A phenylalanine sits on a strand of the target, amid a largely oily patch bordered by charged loops. The target is a YbjN domain-containing protein from Senegalimassilia, and the sequence may be one domain of it. The binder is a small protein of four helices. Structures and binding effects here are all computed from models; none has been measured.

Target sequence: MATATQLREAFVKELRREGMKFELLSEEENIVVIPVKTRGVKFIVFVDFDEDGDEADTVNFVEPSIARVVDAAKIPEIIVKLNQVNSDYRFAKCYLNDARDRVACDYNLIVDERNAGPVCVRALRIVVSCASRYIEELGDLVKTS
Starting binder sequence: MSDDEINAAAVESMLNGGKNGGKPYGVLYQQDAVEKHFKDDPEIQSKLAALESALDKLDDSDMPIFRRILSLAVDIFKLAKAN

Backbone model:
């Protein structure tokens, strides 16, 4: 079992190898942040290696705001659509934040240090692709953020 | 719940909520609730305005703007937590 720092470093090594730009959120946290633009939409992906401890095997990919709710009257329709989208797609899930004014997306997976780099880069591409599809499915119910 | 109560709960969730709470990126998640809850805090408002402007300008090749976005999110989180 690897530490969160070891998994983060494997991911960062692969990001560098792929020529992808990123930042660390802070020196103390095992959170890697990647700006992505796809199909005219901008995303910020936070890759959170959960554990400070001796054993880590999960990674959380978070897009905290893929879209905005601009018309609160549409919230019931948005909730129905999000349920449909989450049922139709295998990987990432999308949901309204606590105030129901933004749509977030996240994806969790289990990795080990031997493959964490390539697997996390592939997961990054999957979550960005999913978010792009989710924005298309939501259509006029939301606005890109 | 009233709008004020919803916004306060969203800020509380950002600061202390479940397995994803306590993370500075929560500012992006709860950006509007932070704006409304801290409407009388000029430092938070100034940094939120700067954050919104930087987000508008974000390009995945412009790392200085990206670093500024991250720094602003961390600053806002810390200011909110100190309140």
């Amino acid at each position: 079992m690897a530490t969160a720092t070891q998994l983060r470093e494997a991911f960062v090594k692969e990001l560098r190898r792929e020529g992808m730009k990123f930042e660390l959120l802070s020196e103390e946290e095992n959170i890697v942040v990647i700006p992505v633009k796809t199909r005219g939409v901008k995303f910020i992906v936070f890759v959170d290696f959960d554990e400070d401890g001796d054993e880590a095997d999960t990674v959380n990919f978070v897009e905290p705001s893929i879209a905005r709710v601009v018309d609160a009257a549409k919230i019931p329709e948005i909730i129905v659509k999000l349920n449909q989208v989450n049922s139709d797609y295998r990987f990432a899930k999308c949901y309204l934040n606590d105030a129901r004014d933004r749509v977030a997306c996240d994806y969790n997976l289990i990795v080990d240090e031997r493959n964490a780099g390539p697997v996390c880069v592939r997961a990054l591409r999957i979550v960005v692709s999913c978010a792009s599809r989710y924005i298309e499915e939501l259509g006029d119910l939301v606005k890109t953020s | 719940m009233s709008d004020d109560e919803i916004n306060a709960a969203a800020v509380e969730s950002m600061l202390n909520g479940g397995k994803n709470g306590g993370k500075p990126y929560g500012v992006l998640y709860q950006q509007d609730a932070v704006e409304k809850h801290f409407k009388d805090d000029p430092e938070i408002q100034s940094k939120l305005a700067a954050l919104e402007s930087a987000l508008d300008k974000l390009d995945d090749s412009d790392m200085p703007i990206f670093r500024r976005i991250l720094s602003l999110a961390v600053d806002i989180f810390k200011l909110a937590k100190a309140n």

That phenylalanine is F46. In the starting model, the binder's Y25, L28 and L70 pack against it. Nearby, the target offers oily I31, V33, P35, I44 and V62, with charged K21, E23, K42 and D48 around them. Farther along lie Y95, N97, D98 and R102.

Each candidate below is compared with the template, meaning the best design so far. The starting binder is the first template, and a candidate takes over only if it is predicted to bind better.

**Candidate 1: A33H with M63E**

Problem: On the binder, A33 in helix 2 comes only near the target's D101, while M63 in helix 4 packs against the target's K21, F22 and E23. What is the expected binding outcome of A33H plus M63E?

Solution: Probably much diminished binding. The model finds no dependable placement for either new side chain, so new contacts cannot be read. A likely factor is that E63 swaps an oily side chain for a negative one near the target's own negative E23. The two replacements are not separated, and the template stays the starting binder.

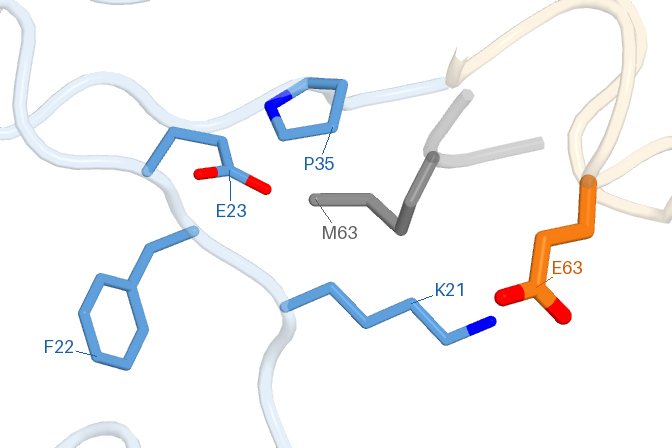
Close-up of M63E laid onto the earlier design's pose, with the old side chain gray, the new one orange and the target's K21, F22, E23 and P35 blue. The close-ups each come from a single predicted structure, whose polar contacts are dashed; the text follows the consensus of the predictions, so the two can differ.

**Candidate 2: F66M**

Problem: F66 in the binder's helix 4 packs against the target's E23, V33, I34, P35 and I44. Is F66M expected to increase the affinity of the binder for the target?

Solution: No; little or no change is expected. M66 still covers V33, P35 and I44 but leaves E23 and I34, while the binder's M63 now also reaches P35. Methionine is oily too, which probably explains why so little shifts. The template is unchanged.

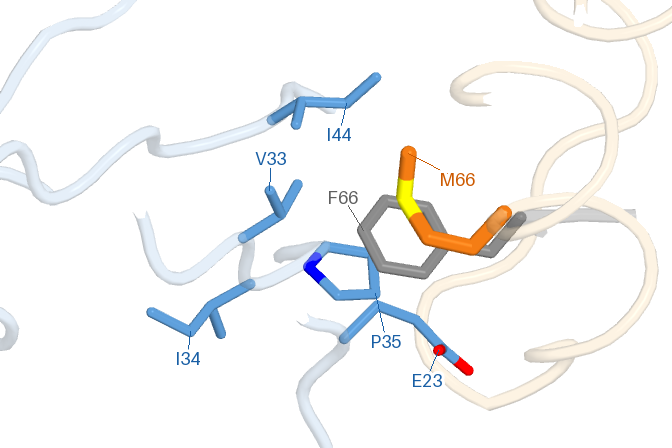
Close-up of F66M beside the target's E23, V33, I34, P35 and I44.

**Candidate 3: S61D with F66L**

Problem: S61, in the loop before the binder's helix 4, hydrogen-bonds through its backbone to the target's K21. F66 has the contacts just described. Determine whether the S61D plus F66L variant retains, exceeds or falls short of the template's binding.

Solution: It is predicted to exceed it, by a clear margin. L66 keeps E23, V33, P35 and I44 and gives up I34. The binder's M63 gains P35 and I69 gains I44, though D60 loses P35 and L70 loses E23. D61 only comes near K21, where its negative charge may suit the lysine. The replacements arrive together, so neither earns the credit alone. Both are carried forward in a new template.

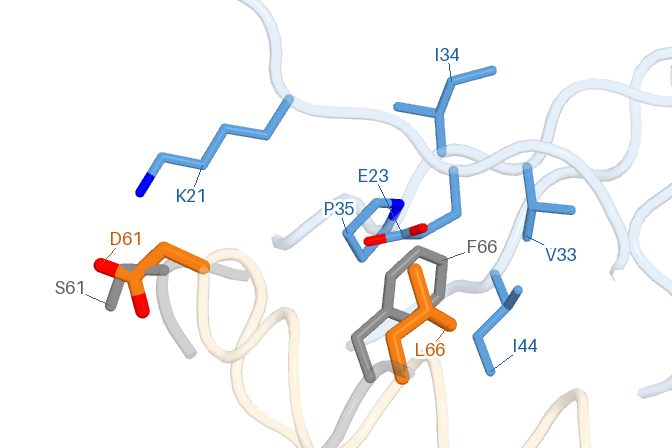
Close-up of S61D and F66L near the target's K21, E23, V33, I34, P35 and I44.

**Candidate 4: D60E**

Problem: D60, in the same binder loop, packs against the target's V36 and K37. What would you expect if D60E were applied to the binder and then tested against the target?

Solution: Expect roughly unchanged binding, by prediction. E60 touches V36 and K37 and adds P35. The replacement keeps the negative charge beside K37 and only lengthens the side chain, which probably accounts for the small effect. The template stays.

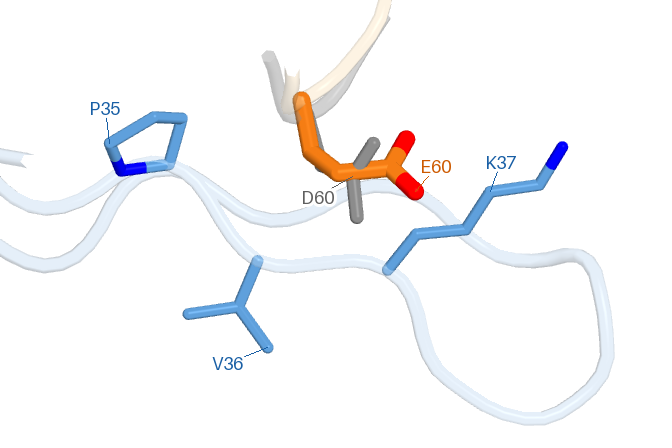
Close-up of D60E beside the target's P35, V36 and K37.

**Candidate 5: L55P**

Problem: L55 in the binder's helix 3 lies close to the target's K42 and I44 without firm contact in the current template. Could L55P cost the binder some of its grip on the target?

Solution: Yes, the predicted grip loosens greatly. P55 has no reliable modelled position. Proline fits poorly within most helices, so the likely harm is to the binder's own shape more than to any one contact. The template stays.

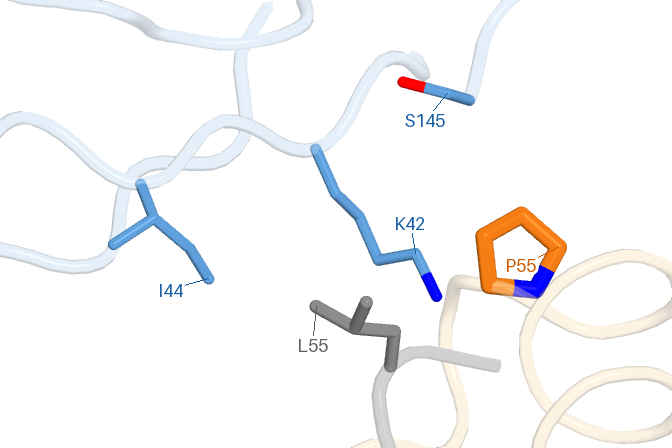
Close-up of L55P laid onto the earlier design's pose, with the target's K42, I44 and S145.

**Candidate 6: M63T**

Problem: In the current template, the binder's M63 packs against the target's K21, F22, E23 and P35. What is the expected binding outcome of M63T?

Solution: Probably much diminished binding. The model does not settle on a trustworthy arrangement for T63. Threonine is smaller and more polar than methionine, so it probably cannot fill the same oily role. As the only replacement here, it carries the predicted loss by itself. The template is kept.

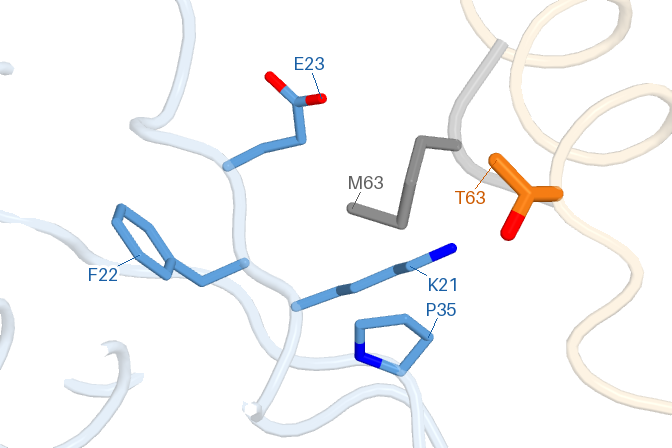
Close-up of M63T laid onto the earlier design's pose, with the target's K21, F22, E23 and P35.

**Candidate 7: L58E**

Problem: L58, in the loop after the binder's helix 3, packs against the target's I44 and hydrogen-bonds through its backbone to K42. Is L58E expected to increase the affinity of the binder for the target?

Solution: No; a large decrease is expected. E58 cannot be placed with confidence. The likely reason is that a charged side chain is a poor replacement for leucine against oily I44. The template does not change.

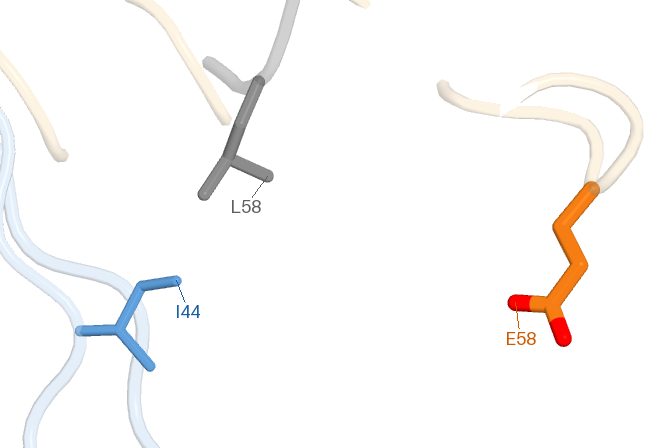
Close-up of L58E laid onto the earlier design's pose, with the target's I44.

**Candidate 8: L70F**

Problem: L70 in the binder's helix 4 packs against the target's L25, V33 and F46. Determine whether the L70F variant retains, exceeds or falls short of the template's binding.

Solution: It is predicted to fall far short. Yet F70 touches the same three residues, and the only listed loss is the binder's D60 leaving V36. These contacts do not explain so large a drop. The template remains in place.

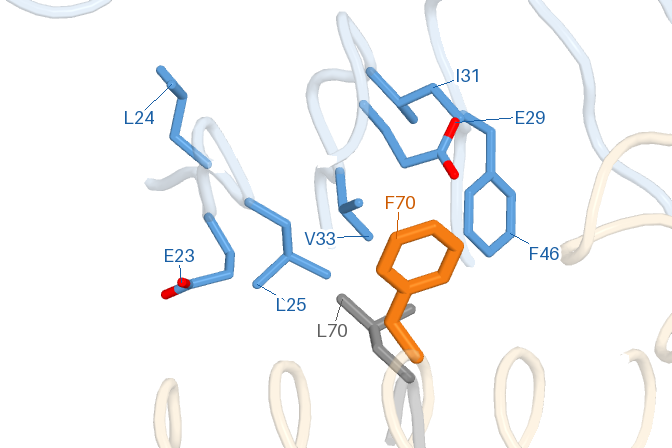
Close-up of L70F near the target's E23, L24, L25, E29, I31, V33 and F46.

**Candidate 9: Y29E with M63T**

Problem: Y29 in the binder's helix 2 packs against the target's V62, P64, Y95 and A104. It also hydrogen-bonds to Y95 and, through its backbone, to N97. M63 packs against K21, F22, E23 and P35. What would you expect if Y29E plus M63T were applied to the binder and then tested against the target?

Solution: Expect much weaker binding, likely. Neither new side chain has a dependable modelled position. M63T alone already brings a large predicted loss, so the share due to Y29E stays hidden, although losing an aromatic ring for a charge probably does not help. The template stands.

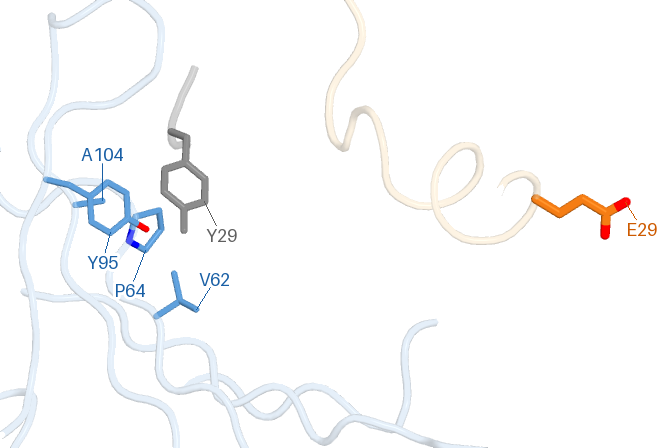
Close-up of Y29E laid onto the earlier design's pose, with the target's V62, P64, Y95 and A104.

**Candidate 10: L58E with I69M**

Problem: The binder's L58 packs against the target's I44 and bonds through its backbone to K42. I69 in helix 4 also packs against I44. Could L58E plus I69M cost the binder some of its grip on the target?

Solution: Yes, the grip is predicted to loosen greatly. The binder settles in a different pose, where E58 has no lasting contact and M69 still meets I44. L58E alone is enough for a large predicted loss, so the effect of I69M cannot be judged. The template is retained.

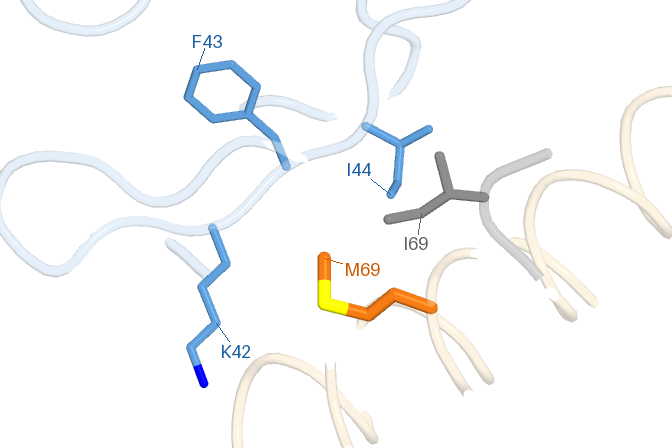
Close-up of I69M, with the old binder laid onto the new pose, near the target's K42, F43 and I44.

**Candidate 11: A10E with Q30N**

Problem: A10 in the binder's helix 1 comes near the target's D98 and A99. Q30 in helix 2 hydrogen-bonds to D98. What is the expected binding outcome of A10E plus Q30N?

Solution: Probably diminished binding, clearly so. E10 packs against A99, but N30 keeps no lasting contact, perhaps because asparagine is shorter. Elsewhere on the binder, Y29 gains packing on N97, while K19 loses its salt bridge with D106, Q31 leaves R102 and D32 leaves D101. The two replacements are not separated. The template is unaltered.

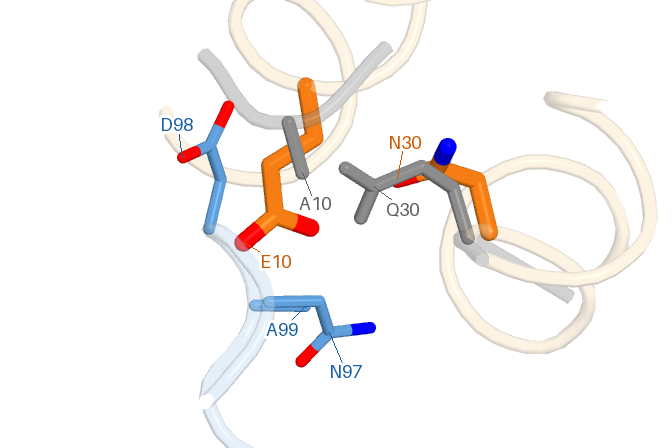
Close-up of A10E and Q30N near the target's N97, D98 and A99.

**Candidate 12: D32Q**

Problem: D32 in the binder's helix 2 forms a salt bridge with the target's R102, but also packs against D101, which has the same charge. Is D32Q expected to increase the affinity of the binder for the target?

Solution: No; little or no change is expected. Q32 still packs against D101 but gives up the salt bridge. Being neutral, it also ends the like-charge clash, so the two effects may cancel. Elsewhere, the binder's L70 gains E23 and K78 loses a salt bridge with E27. The template holds.

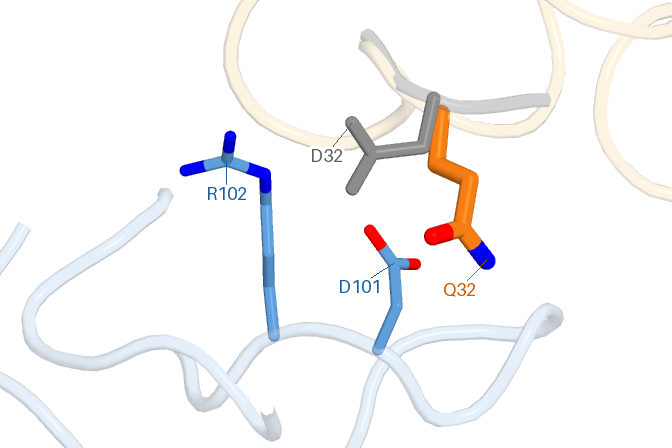
Close-up of D32Q beside the target's D101 and R102.

**Candidate 13: N20Y**

Problem: N20, in the loop between the binder's helices 1 and 2, comes near the target's V62, Y95 and D106 without firm contact. Determine whether the N20Y variant retains, exceeds or falls short of the template's binding.

Solution: It is predicted to exceed it, by a clear margin. Y20 packs against V62 and hydrogen-bonds to Y95 and D106. The likely reason is that tyrosine is larger and offers both an aromatic ring and a polar group. On the binder, K19 also gains Y95, Y29 gains N97 and Q30 gains packing on D98; Y29 loses its hydrogen bond to Y95, and K78 its salt bridge with E27. N20Y joins S61D and F66L in the new template.

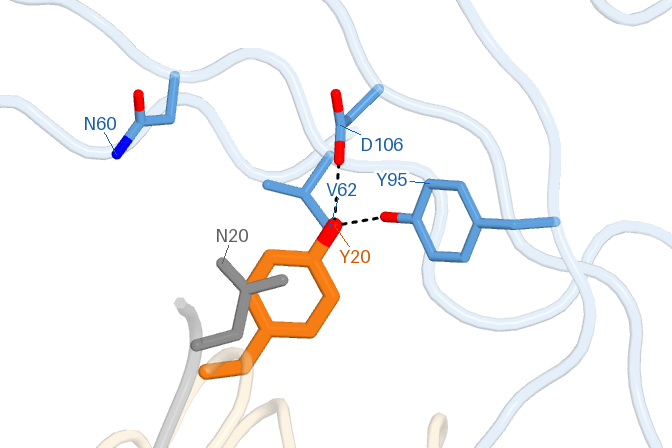
Close-up of N20Y near the target's N60, V62, Y95 and D106.

**Candidate 14: Y29W with L70W**

Problem: The binder's Y29 now packs against the target's P64, Y95, N97 and A104, with a backbone hydrogen bond to N97. L70 packs against L25, V33 and F46. What would you expect if Y29W plus L70W were applied to the binder and then tested against the target?

Solution: Expect plainly weaker binding, by prediction. W29 keeps its contacts except A104. W70 keeps its own and adds I31 and E29, including a hydrogen bond to E29. Nearby, the binder's K23 gains packing on D48, while P24 leaves L25 and Q30 leaves D98. More contact at W70 does not bring a better prediction, and the contacts do not say which replacement is at fault. The template stays.

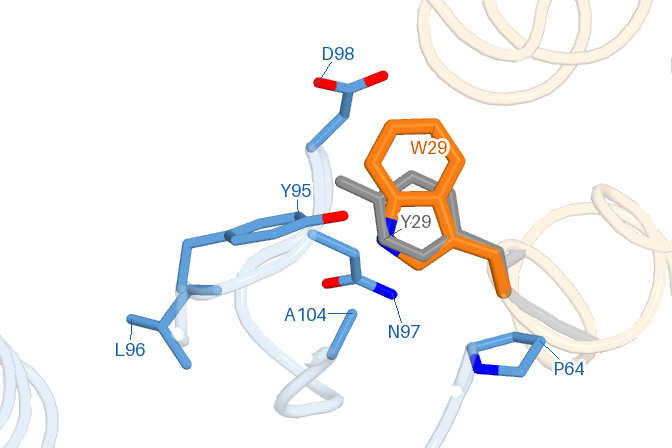
Close-up of Y29W near the target's P64, Y95, L96, N97, D98 and A104.

**Candidate 15: A10H with L70M**

Problem: The binder's A10 comes near the target's D98, and L70 packs against L25, V33 and F46. Could A10H plus L70M cost the binder some of its grip on the target?

Solution: Yes, the grip is predicted to loosen greatly. H10 packs against D98 and A99, but the binder's I6 loses A99, and S13 and Q30 lose D98. M70 gains E23 and loses F46, a plausible but unproven source of harm, since the two replacements come together. The template is kept.

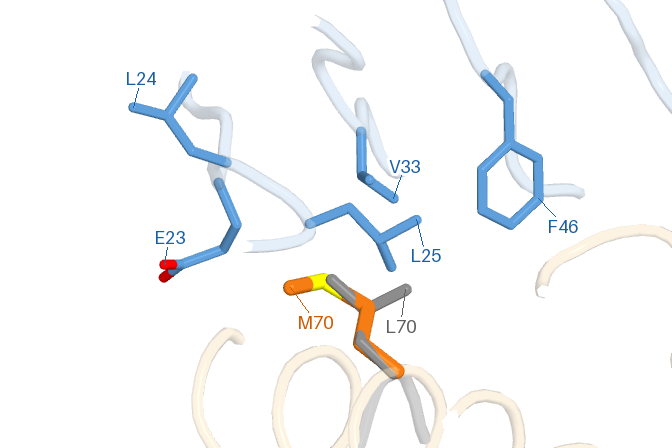
Close-up of L70M near the target's E23, L24, L25, V33 and F46.

**Candidate 16: N7I**

Problem: N7 in the binder's helix 1 comes near the target's A99 without firm contact. What is the expected binding outcome of N7I?

Solution: Probably unchanged binding, or close to it. I7 makes no lasting contact, and the binder's S13 and Q30 lose their contacts with D98. Since the old side chain did little at the interface, little probably depends on replacing it. The template does not change.

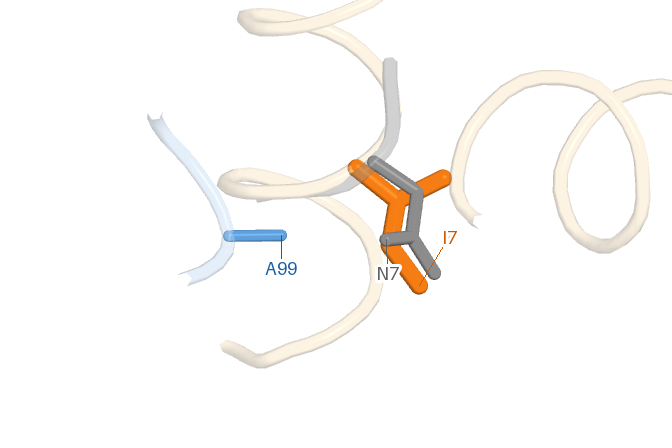
Close-up of N7I beside the target's A99.

**Candidate 17: L58F with M63F**

Problem: The binder's L58 packs against the target's I44 and bonds through its backbone to K42. M63 packs against K21, F22, E23 and P35. Is L58F plus M63F expected to increase the affinity of the binder for the target?

Solution: No; little or no change is expected. F58 keeps the backbone bond and I44, and adds packing on P35 and K42. F63 holds all four of its contacts, and the binder's D60 gains P35. Both replacements stay large and oily, which probably preserves the fit. The template remains.

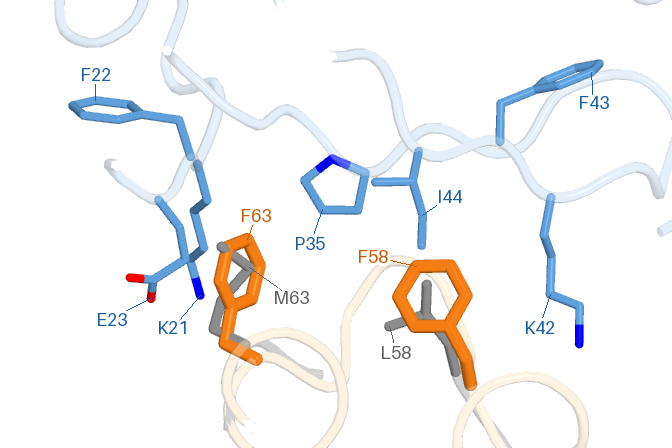
Close-up of L58F and M63F near the target's K21, F22, E23, P35, K42, F43 and I44.

**Candidate 18: L28I with M63Y**

Problem: L28 in the binder's helix 2 packs against the target's F46 and P64. M63 packs against K21, F22, E23 and P35. Determine whether the L28I plus M63Y variant retains, exceeds or falls short of the template's binding.

Solution: It is predicted to fall far short. I28 keeps F46 but loses P64, and the binder's Q30 leaves D98. Y63 holds its four contacts and adds a hydrogen bond to the backbone of K21. The contacts do not account for the size of the drop, and neither replacement is isolated. The template stands.

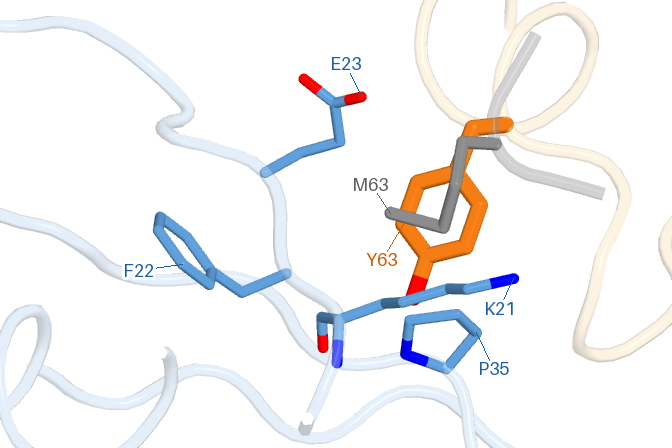
Close-up of M63Y near the target's K21, F22, E23 and P35.

**Candidate 19: Y29I with L66M**

Problem: The binder's Y29 packs against the target's P64, Y95, N97 and A104 and bonds through its backbone to N97. L66 packs against E23, V33, P35 and I44. What would you expect if Y29I plus L66M were applied to the binder and then tested against the target?

Solution: Expect much weaker binding, likely. I29 keeps P64 and the backbone bond but loses packing on Y95, N97 and A104. M66 loses only E23. The missing aromatic ring at position 29 is a plausible cause, though the pair is not separated. The template stays.

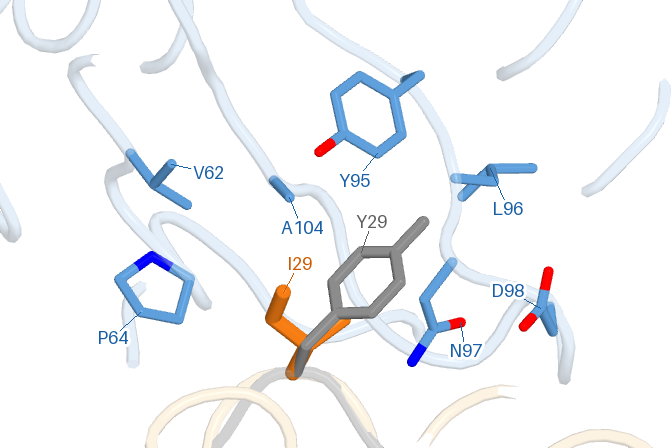
Close-up of Y29I near the target's V62, P64, Y95, L96, N97, D98 and A104.

**The design that results**

The best design overall is the starting binder with S61D, F66L and N20Y. It is predicted to bind far better than the start.

Final binder sequence: MSDDEINAAAVESMLNGGKYGGKPYGVLYQQDAVEKHFKDDPEIQSKLAALESALDKLDDDDMPILRRILSLAVDIFKLAKAN

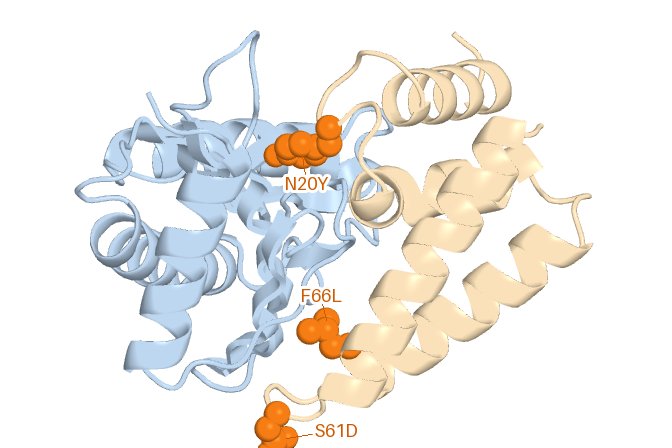
The whole final complex, with the target pale blue, the binder pale orange and the side chains that differ from the start shown as orange spheres.

**What this target wants from a binder**

The predictions favor an oily face on the binder's helix 4, set against the target's strands. Position 63 wants a large oily side chain: threonine alone costs much, while phenylalanine is tolerated alongside L58F. The tyrosine and glutamate variants also fare badly there, but each comes with a second replacement. Position 66 accepts phenylalanine or methionine about equally in the starting binder, and leucine is part of a better pair. Position 70 is best left as leucine: phenylalanine alone costs much, and tryptophan and methionine appear only in weaker pairs.

In the loop after helix 3, position 58 wants an oily side chain against I44, and glutamate is to be avoided. Position 55 should not be proline. At position 60, aspartate and glutamate serve about equally well beside K37.

Toward Y95 and D106, the predictions favor a tyrosine at position 20, which combines a ring with a polar group. Tyrosine is also the safest choice at position 29, though every alternative there was tried in company. Y25, which meets I31, F46, V62 and D48, and K23, which pairs with D48, look useful in the model but remain untested.

The edge near D98 and D101 seems more forgiving: N7I and D32Q each change little. Changes at positions 10 and 30 appear only in weaker combinations, so their own effects remain open. Finally, added contacts are no guarantee of a better prediction, so fit deserves as much attention as size.